How does an antibody grip a surface where small hydrophobic patches sit among charged side chains and exposed backbone? It has to cover the greasy parts while finding partners for the polar groups it takes out of water. Our target, a lipoyl-binding domain-containing protein from Pseudomonadota, poses just that problem.

Here is the target: MERLAWREPLADGTAALTKEELMDLEITVPDLGEESPEATFVGWLKSVGEPVRAGEAIAEVMTQKVNLEVASPADGVLHAQLVEPEQTVAPGAVIGTVRTP

And here is the starting antibody Fv: VH: DVQLQESGPSLVKPSQTLSLTCSVTGDSKNLNEWSWIRKFPGNRLEYMGFVLFGKYALYNPSLKSRISITRDTSKNQYYLDLNSVTTEDTATYYCANTNNGYWGQGTLVTVSA VL: DIVLTQSPATLSVTPGNSVSLSCRASQSVRYALHWYQQKSHESPRLLIKYISTRASGIPSRFSGSGSGTDFTLSINSVETEDFGMYFCQQDKSSISTFGGGTKLEIK

In silico complex, binder last:
């Protein structure tokens, strides 16, 4: 519910709340299992600038066995996309960032 | 496509507040980070700050308490206010969504007595 | 602040030749290094994002490379429309910084 408050911004040019710190949190490829040392990046499910929620699927990778969704690490905005479809990725590789308030 | 257009005064006197508007048109509903950047004479670019979701702002420390960036979602506009300007604030001001490479055309603001 | 130093300040080239522009960071910016072109009386145009990824619509003669603190923008077979200013930008820090620019001009 707190994340929905972000969808109702202050109207009439009201000054934004000043933050002392904003975090860019890295999006990493999850553990793919012991038999899958790498995966193919399939694509992004969200565009740069879109709001995302913690745990929400934002990208997809493919192993020889299964497709796996990559989840957002936090509530925020998808800020960076560092990989493109068909690139090889390994567990722990940074594929993008989420900017959190 | 998304288009940004700066508007506001081209001449401001020292000690006044510089106020600019960025009007956003096109399909911008999934864009939630909005920035102001300025270019000084001599081609030096300065990132002034941004607002996230129209609600949370982060500002360049060099501007400290002089700067405010706000958004009006119903008008699809966001605003820059820069207080207590001096001639050193003379610059071309851009609004932008830099992640996606969207920039306004820029507006020159001269601070002069 | 992360300082980005661009060199050379001015680079004169005959169309058809290739050039490389340098950007050096005072500390590592990891993957968060971008390149812009700005022609006279125009707004900045994003060329390369995240070291080496061309932005949408950018011709393949533009390429980026580098890592950590040392980055290069390459323009293969410069065309007359390429003359102008080139800036690098880092956004590893939340408030990003820009290099001082390289002016690319006709020789």
């Amino acid at each position: 519910m707190e994340r929905l408050a972000w969808r109702e911004p202050l109207a009439d040019g009201t000054a934004a709340l000043t933050k002392e710190e904003l975090m860019d949190l890295e999006i990493t490829v999850p553990d793919l299992g012991e038999e899958s040392p790498e995966a193919t990046f399939v694509g992004w499910l969200k565009s740069v600038g879109e709001p995302v929620r913690a745990g929400e699927a934002i990208a997809e990778v493919m192993t020889q066995k299964v497709n796996l969704e990559v989840a957002s690490p936090a509530d925020g905005v998808l800020h960076a996309q560092l990989v493109e479809p068909e690139q090889t990725v390994a567990p722990g590789a940074v594929i993008g960032t989420v900017r959190t308030p | 496509d998304v288009q940004l257009q700066e508007s506001g005064p081209s001449l401001v006197k020292p000690s006044q507040t510089l106020s600019l508007t960025c009007s956003v048109t096109g399909d911008s509903k999934n864009l939630n980070e909005w920035s102001w950047i300025r270019k000084f004479p001599g081609n030096r670019l300065e990132y002034m700050g941004f607002v996230l979701f129209g609600k949370y702002a982060l500002y360049n420390p060099s501007l400290k308490s002089r700067i405010s960036i706000t958004r009006d979602t119903s008008k699809n506009q966001y605003y820059l206010d820069l207080n207590s300007v001096t001639t050193e604030d003379t610059a071309t001001y851009y609004c932008a969504n830099t992640n996606n490479g969207y920039w306004g055309q820029g507006t020159l603001v001269t601070v002069s007595a | 602040d992360i300082v980005l130093t661009q060199s050379p300040a001015t680079l004169s080239v005959t169309p058809g030749n290739s050039v490389s522009l340098s950007c050096r960071a005072s500390q590592s910016v990891r993957y968060a290094l971008h390149w812009y072109q700005q022609k006279s009386h125009e707004s900045p145009r994003l060329l390369i994002k995240y070291i080496s990824t061309r932005a949408s619509g950018i011709p393949s003669r533009f390429s980026g490379s580098g890592s950590g603190t040392d980055f290069t923008l390459s323009i293969n077979s410069v065309e007359t429309e390429d003359f102008g200013m080139y800036f690098c930008q880092q956004d590893k820090s939340s408030i990003s910084t820009f290099g001082g620019g390289t002016k690319l001009e006709i020789k």

Numbering runs sequentially along each chain, rather than by an antibody scheme. Antibody residues are labelled heavy or light, and all others belong to the target. Nothing here is measured in a lab: structures and outcomes alike are computed. Each variant is built on, and compared with, the best design so far, which we call the template.

## Variant 1: heavy E33N

Heavy E33, in CDR-H1, forms a salt bridge with R99 and a hydrogen bond to H79. With heavy E33N in place, predicted binding is far weaker than for the starting design, which remains the template. No reliable pose emerges, so we have no new contacts to inspect. Perhaps asparagine is too short to reach R99.

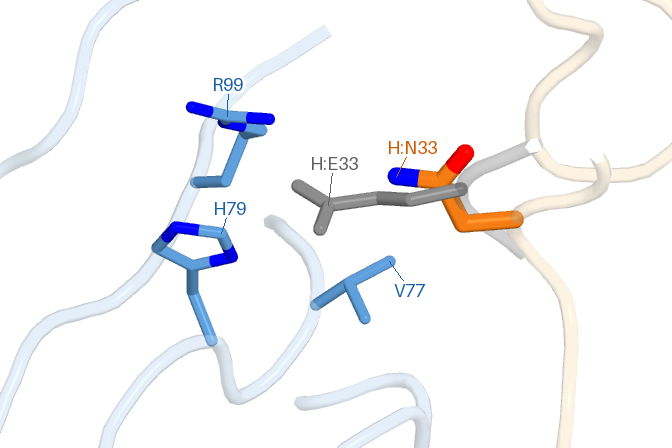
Heavy E33N near V77, H79 and R99, with the old side chain gray, the new one orange and target residues blue. Here and below, any dashes link polar atoms that lie close in one sampled model; the text goes by what most predictions agree on, which may be fewer bonds.

## Variant 2: heavy N100L

Heavy N100, in CDR-H3, rests against V48 and hydrogen-bonds to its backbone. Relative to the template, heavy N100L gives a better predicted binder, and we carry it forward. Leucine gives up the hydrogen bond but stays against V48, while heavy N30 gains contact with G49 and heavy N99 packs against H79. A nonpolar neighbour probably suits the valine better than an amide does.

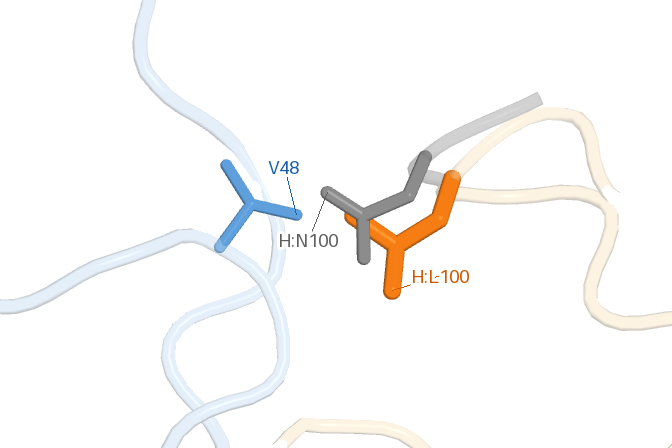
Heavy N100L beside V48.

## Variant 3: light K92F

Light K92, in CDR-L3, has no lasting contact with the target. Light K92F is expected to bind on a par with the template, so we leave it behind. Phenylalanine finds no partner either, which may explain the tie. Elsewhere, heavy T70 and heavy D81 pick up polar contacts with R7, without evident benefit.

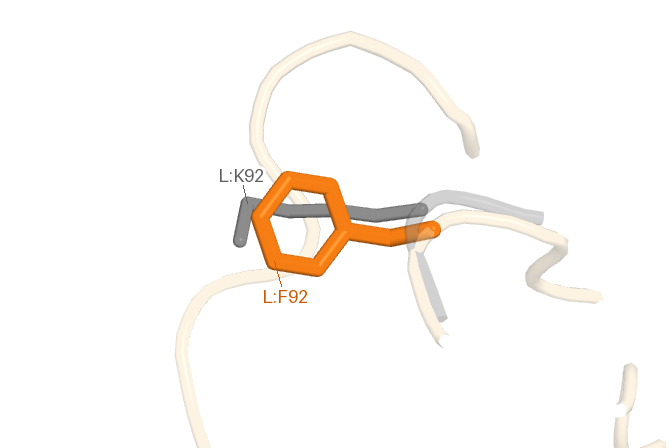
Light K92F, with no target residue close enough to draw.

## Variant 4: heavy K55I

Heavy K55, in CDR-H2, makes a backbone-to-backbone hydrogen bond with L17. With heavy K55I, modelled binding is about the same, and the template stays. The pose shifts, isoleucine only grazes L10 and L17, and heavy L58 loses E21. The lysine side chain seems dispensable.

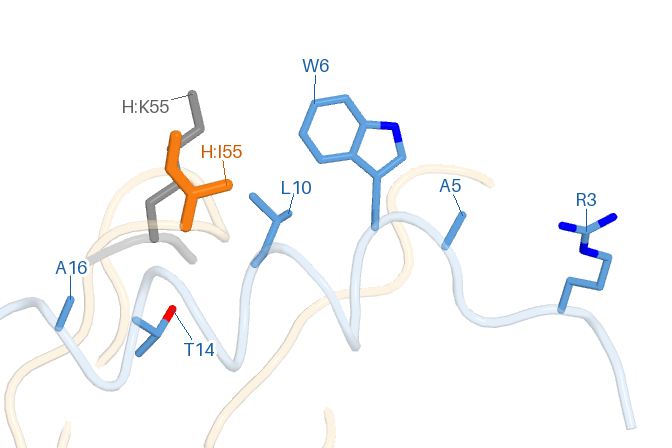
Heavy K55I among R3, A5, W6, L10, T14 and A16.

## Variant 5: heavy N30G

Heavy N30, in CDR-H1, lies against G49 and E50. Heavy N30G makes the antibody a poorer predicted binder, and we drop it. Glycine holds no steady contact, the pose moves, and heavy L58 loses K19. Removing the side chain plausibly costs both a foothold and some loop rigidity.

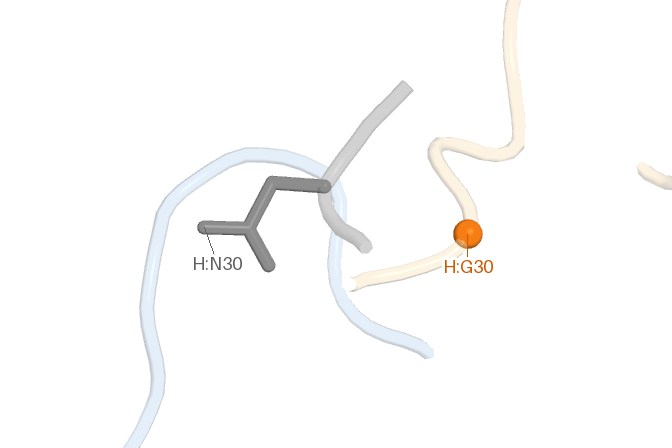
Heavy N30G, with the old binder laid onto the new pose and no target residue close enough to draw.

## Variant 6: heavy K55I and L58V

This variant combines two CDR-H2 mutations, heavy K55I and heavy L58V. The lysine pairs with the backbone of L17, and the leucine touches K19, E20 and E21. The pair is predicted to bind more tightly and becomes the template.

Heavy I55 keeps the backbone bond and meets W6 and P9. Heavy V58 sits against K19, E21 and L22, while heavy E33 loses its bond to H79. Since heavy K55I alone is neutral, the gain presumably comes from the valine or from the combination. A smaller, branched side chain may let this stretch settle against the target.

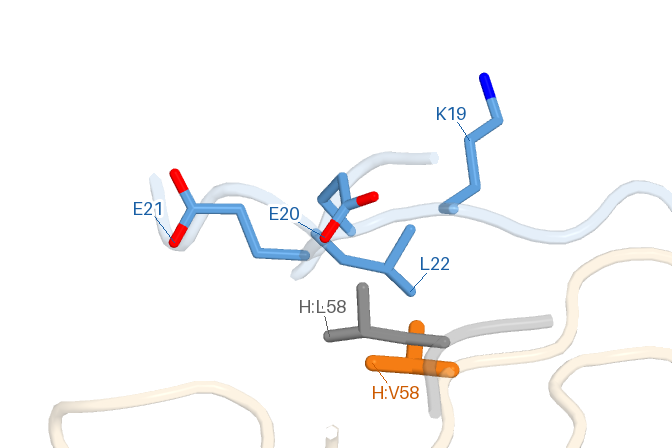
Heavy L58V beside K19, E20, E21 and L22.

## Variant 7: heavy E33Q

Heavy E33 now holds only its salt bridge to R99. With heavy E33Q in place, predicted binding is about unchanged, so we keep glutamate. Glutamine hydrogen-bonds to R99, and heavy N99 gains contact with V48. Set beside the asparagine result, though on a different template, this suggests that reach matters more than charge.

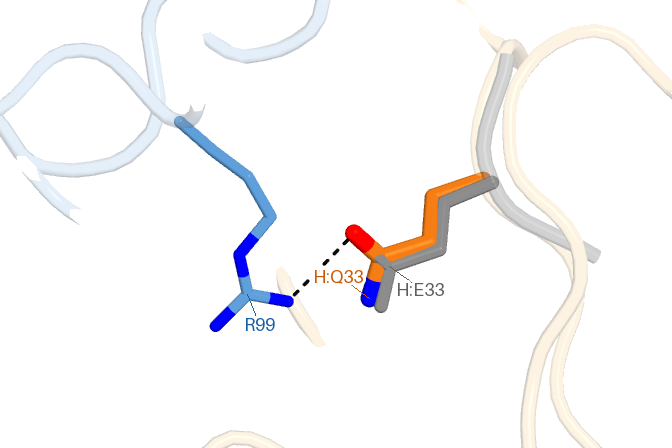
Heavy E33Q beside R99.

## Variant 8: light R30T and Y31I

In CDR-L1, light R30 forms a salt bridge with E26. Light Y31 hydrogen-bonds to the same glutamate and covers L82, V94 and T97. Together, light R30T and Y31I make a far poorer predicted binder, and the template stands.

Threonine has no steady partner and isoleucine keeps only L82, although heavy I55 gains R7. Abandoning E26 and uncovering the neighbouring patch probably both hurt, but we cannot divide the cost between the mutations.

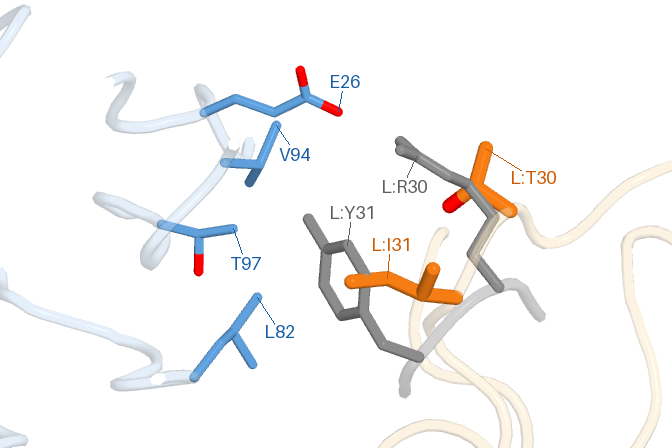
Light R30T and Y31I near E26, L82, V94 and T97.

## Variant 9: heavy Y56F

Heavy Y56, in CDR-H2, nestles against L17, K19 and P101. Heavy Y56F is expected to match the template's binding and is not adopted. Phenylalanine preserves those contacts and adds W6, so the ring, rather than the hydroxyl, appears to do the work.

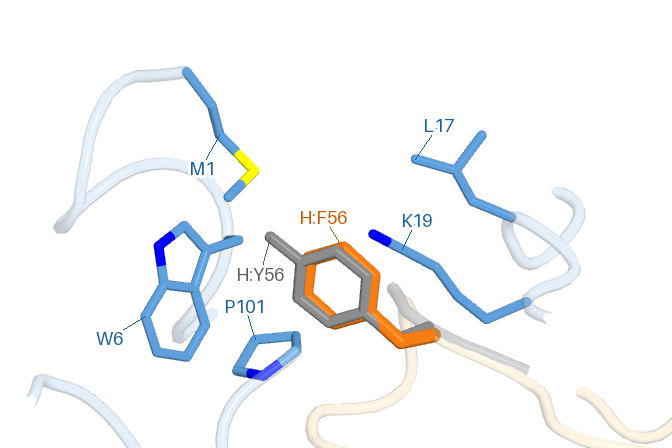
Heavy Y56F among M1, W6, L17, K19 and P101.

## Variant 10: heavy V58D

Heavy V58 contacts K19, E21 and L22. With heavy V58D, computed binding is far weaker, and valine stays. Aspartate merely brushes E20 and L22. Heavy Y56 loses L17, heavy Y59 loses T18 and light S94 loses E21, though heavy E33 regains H79. A carboxylate is probably unwelcome beside a leucine and two glutamates.

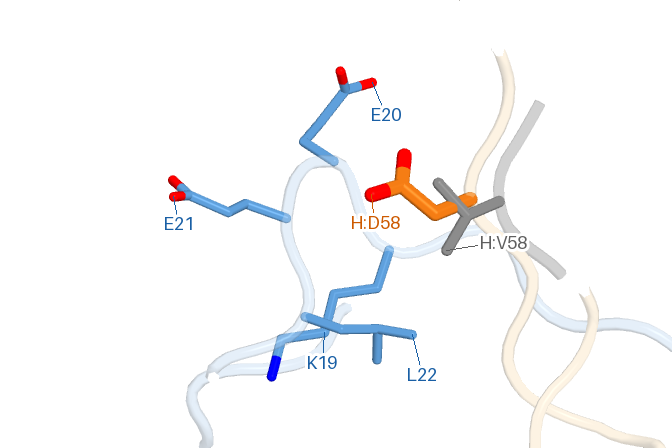
Heavy V58D beside K19, E20, E21 and L22.

## Variant 11: heavy N99Y

Heavy N99, in CDR-H3, leans on H79 and hydrogen-bonds to both its backbone and its side chain. Heavy N99Y yields an equivalent predicted binder, leaving the template unchanged. Tyrosine lies against V48 and H79 without those bonds, so packing may make up for them.

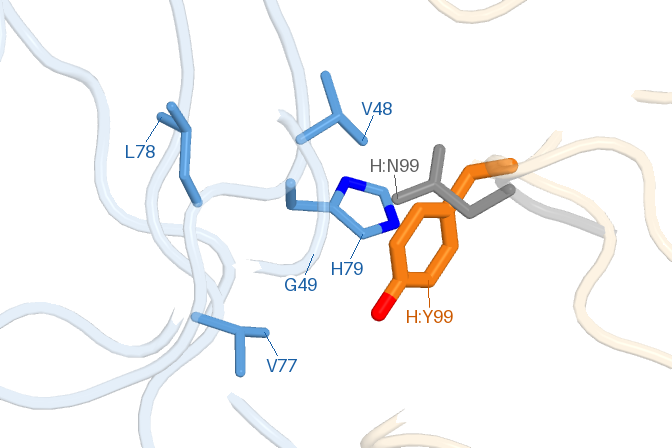
Heavy N99Y near V48, G49, V77, L78 and H79.

## Variant 12: heavy N99I and light D91S

Heavy N99 and light D91, the latter in CDR-L3, both hydrogen-bond to H79. Heavy N99I with light D91S is predicted to bind on a par with the template, and neither is kept. Isoleucine rests on H79, while serine only skims D24. These bonds to the histidine seem replaceable, though one mutation could be masking the other.

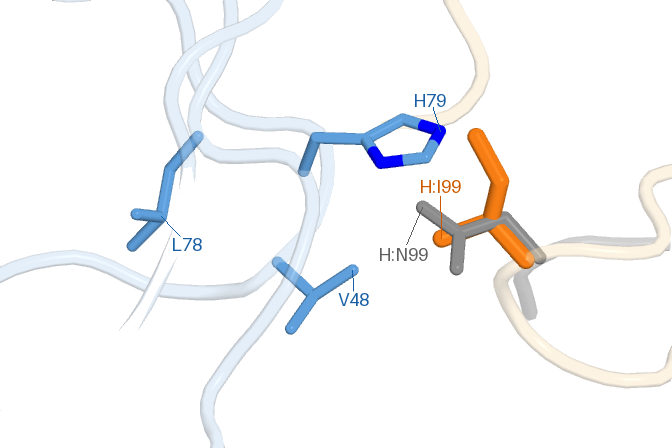
Heavy N99I near V48, L78 and H79.

## Variant 13: light S94G

Light S94, in CDR-L3, touches E21 and hydrogen-bonds to the backbone of L22. With light S94G, predicted binding is weaker, so serine stays. Glycine makes only glancing contact with either residue, and heavy V58 loses K19, although heavy E33 recovers H79. The serine hydroxyl likely helps pin this target loop.

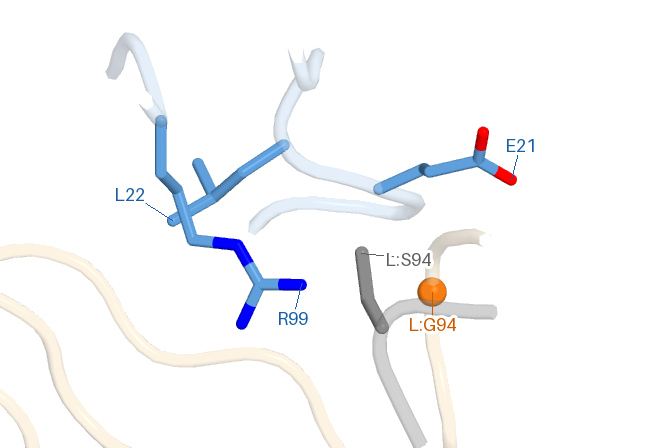
Light S94G near E21, L22 and R99.

## Variant 14: heavy N32V and light Y50G

Heavy N32, in CDR-H1, bonds to the backbone of G49 and touches P51. Light Y50, in CDR-L2, covers A80 and L82. Heavy N32V with light Y50G makes a far poorer predicted binder, and we discard both.

Valine keeps only P51, and glycine has no lasting contact. The pose shifts and heavy E33 loses its salt bridge, among other losses, despite new contacts from heavy N99 and light D91. The missing hydrogen bond, the missing ring or both could be responsible.

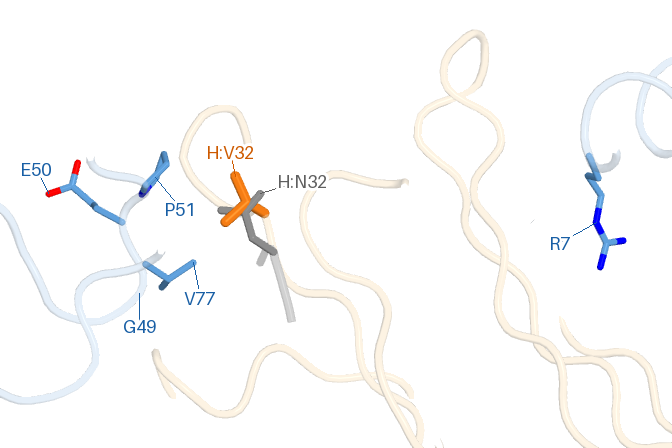
Heavy N32V near R7, G49, E50, P51 and V77.

## Variant 15: heavy W34L

Heavy W34, in CDR-H1, makes no steady contact with the target. Heavy W34L is expected to bind more tightly, and it becomes the template. Leucine has no steady target contact either, so the contacts do not explain the gain. An indirect effect on loop shape is one possibility.

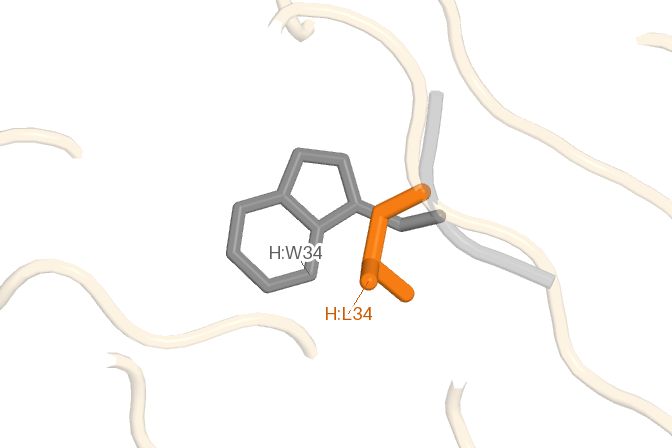
Heavy W34L, with no target residue close enough to draw.

## Variant 16: heavy Y56K and Y59F

In CDR-H2, heavy Y56 touches L17, K19 and P101, and heavy Y59 touches T18. With heavy Y56K and Y59F, modelled binding is far weaker, and both tyrosines stay.

Lysine retains only P101, and phenylalanine loses T18. As the pose shifts, heavy I55 loses its backbone bond to L17, heavy F50 leaves R99 and heavy L52 leaves L22. Replacing a ring with a positive charge near K19 is a plausible cause, but neither mutation is tested alone.

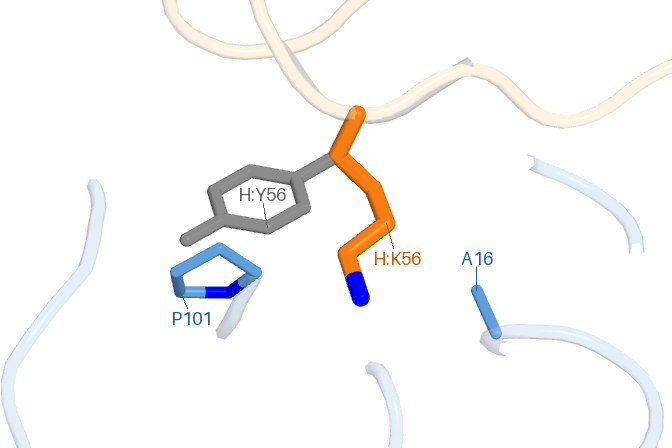
Heavy Y56K near A16 and P101, with the old binder laid onto the new pose.

## Variant 17: heavy L52V

Heavy L52, in CDR-H2, spans L22, V77 and P101. Heavy L52V gives a poorer predicted binder and is not kept. Valine reaches only L22, and the pose shifts: heavy F53 moves from P51 toward R99, T100 and P101, heavy N32 loses P51, and heavy F50 loses R99. Leucine's extra length is apparently needed to bridge this hydrophobic patch.

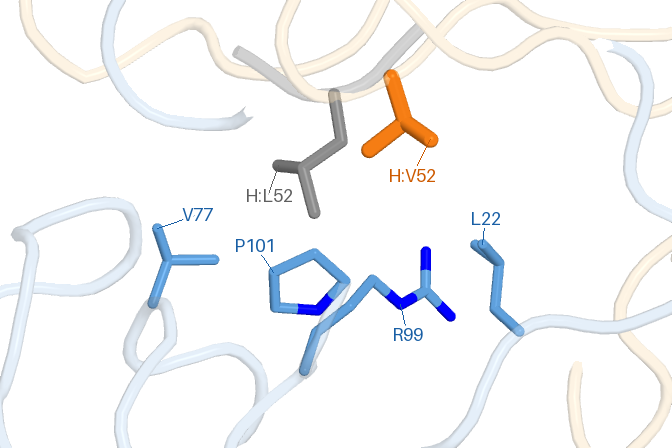
Heavy L52V among L22, V77, R99 and P101.

## The resulting design

The best design overall carries heavy W34L, K55I, L58V and N100L, with the light chain unchanged. Its predicted binding is far better than at the start, and its interface is modelled with confidence.

Here is its sequence: VH: DVQLQESGPSLVKPSQTLSLTCSVTGDSKNLNELSWIRKFPGNRLEYMGFVLFGIYAVYNPSLKSRISITRDTSKNQYYLDLNSVTTEDTATYYCANTNLGYWGQGTLVTVSA VL: DIVLTQSPATLSVTPGNSVSLSCRASQSVRYALHWYQQKSHESPRLLIKYISTRASGIPSRFSGSGSGTDFTLSINSVETEDFGMYFCQQDKSSISTFGGGTKLEIK

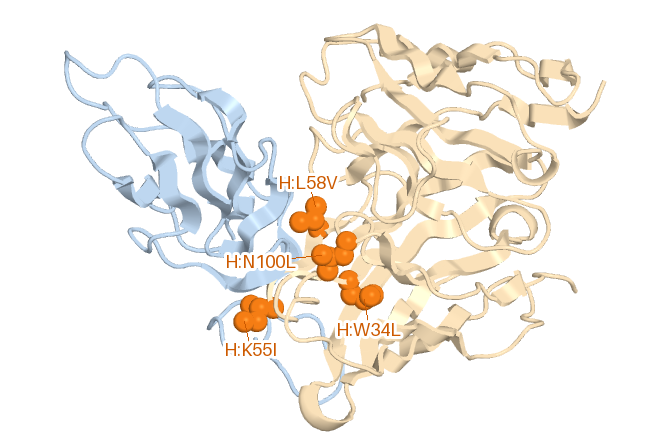
The whole final complex, with the target pale blue, the binder pale orange and side chains that differ from the start as orange spheres.

So what does this target want? The predictions favor a largely nonpolar CDR-H2, with heavy I55 and A57 pairing with the target's backbone at L17 and K19. They favor leucine's reach at heavy 52, an aromatic ring at heavy 56 and a compact hydrophobe at heavy 58, alongside isoleucine at heavy 55. Leucine is also preferred at heavy 100, against V48, and at heavy 34, for reasons that remain unclear.

Around that core, they favor a glutamate or glutamine at heavy 33 to reach R99, asparagine at heavy 30 beside G49 and E50, and serine at light 94 for the backbone of L22. Light R30 and Y31 look worth preserving around E26, as do heavy N32 and light Y50, though we only see these changed in pairs. Heavy 99 and light 92 appear more forgiving.

What the predictions advise against is an acid at heavy 58 near E20 and E21, shortening heavy 33 or heavy 52, and stripping contacting side chains down to glycine.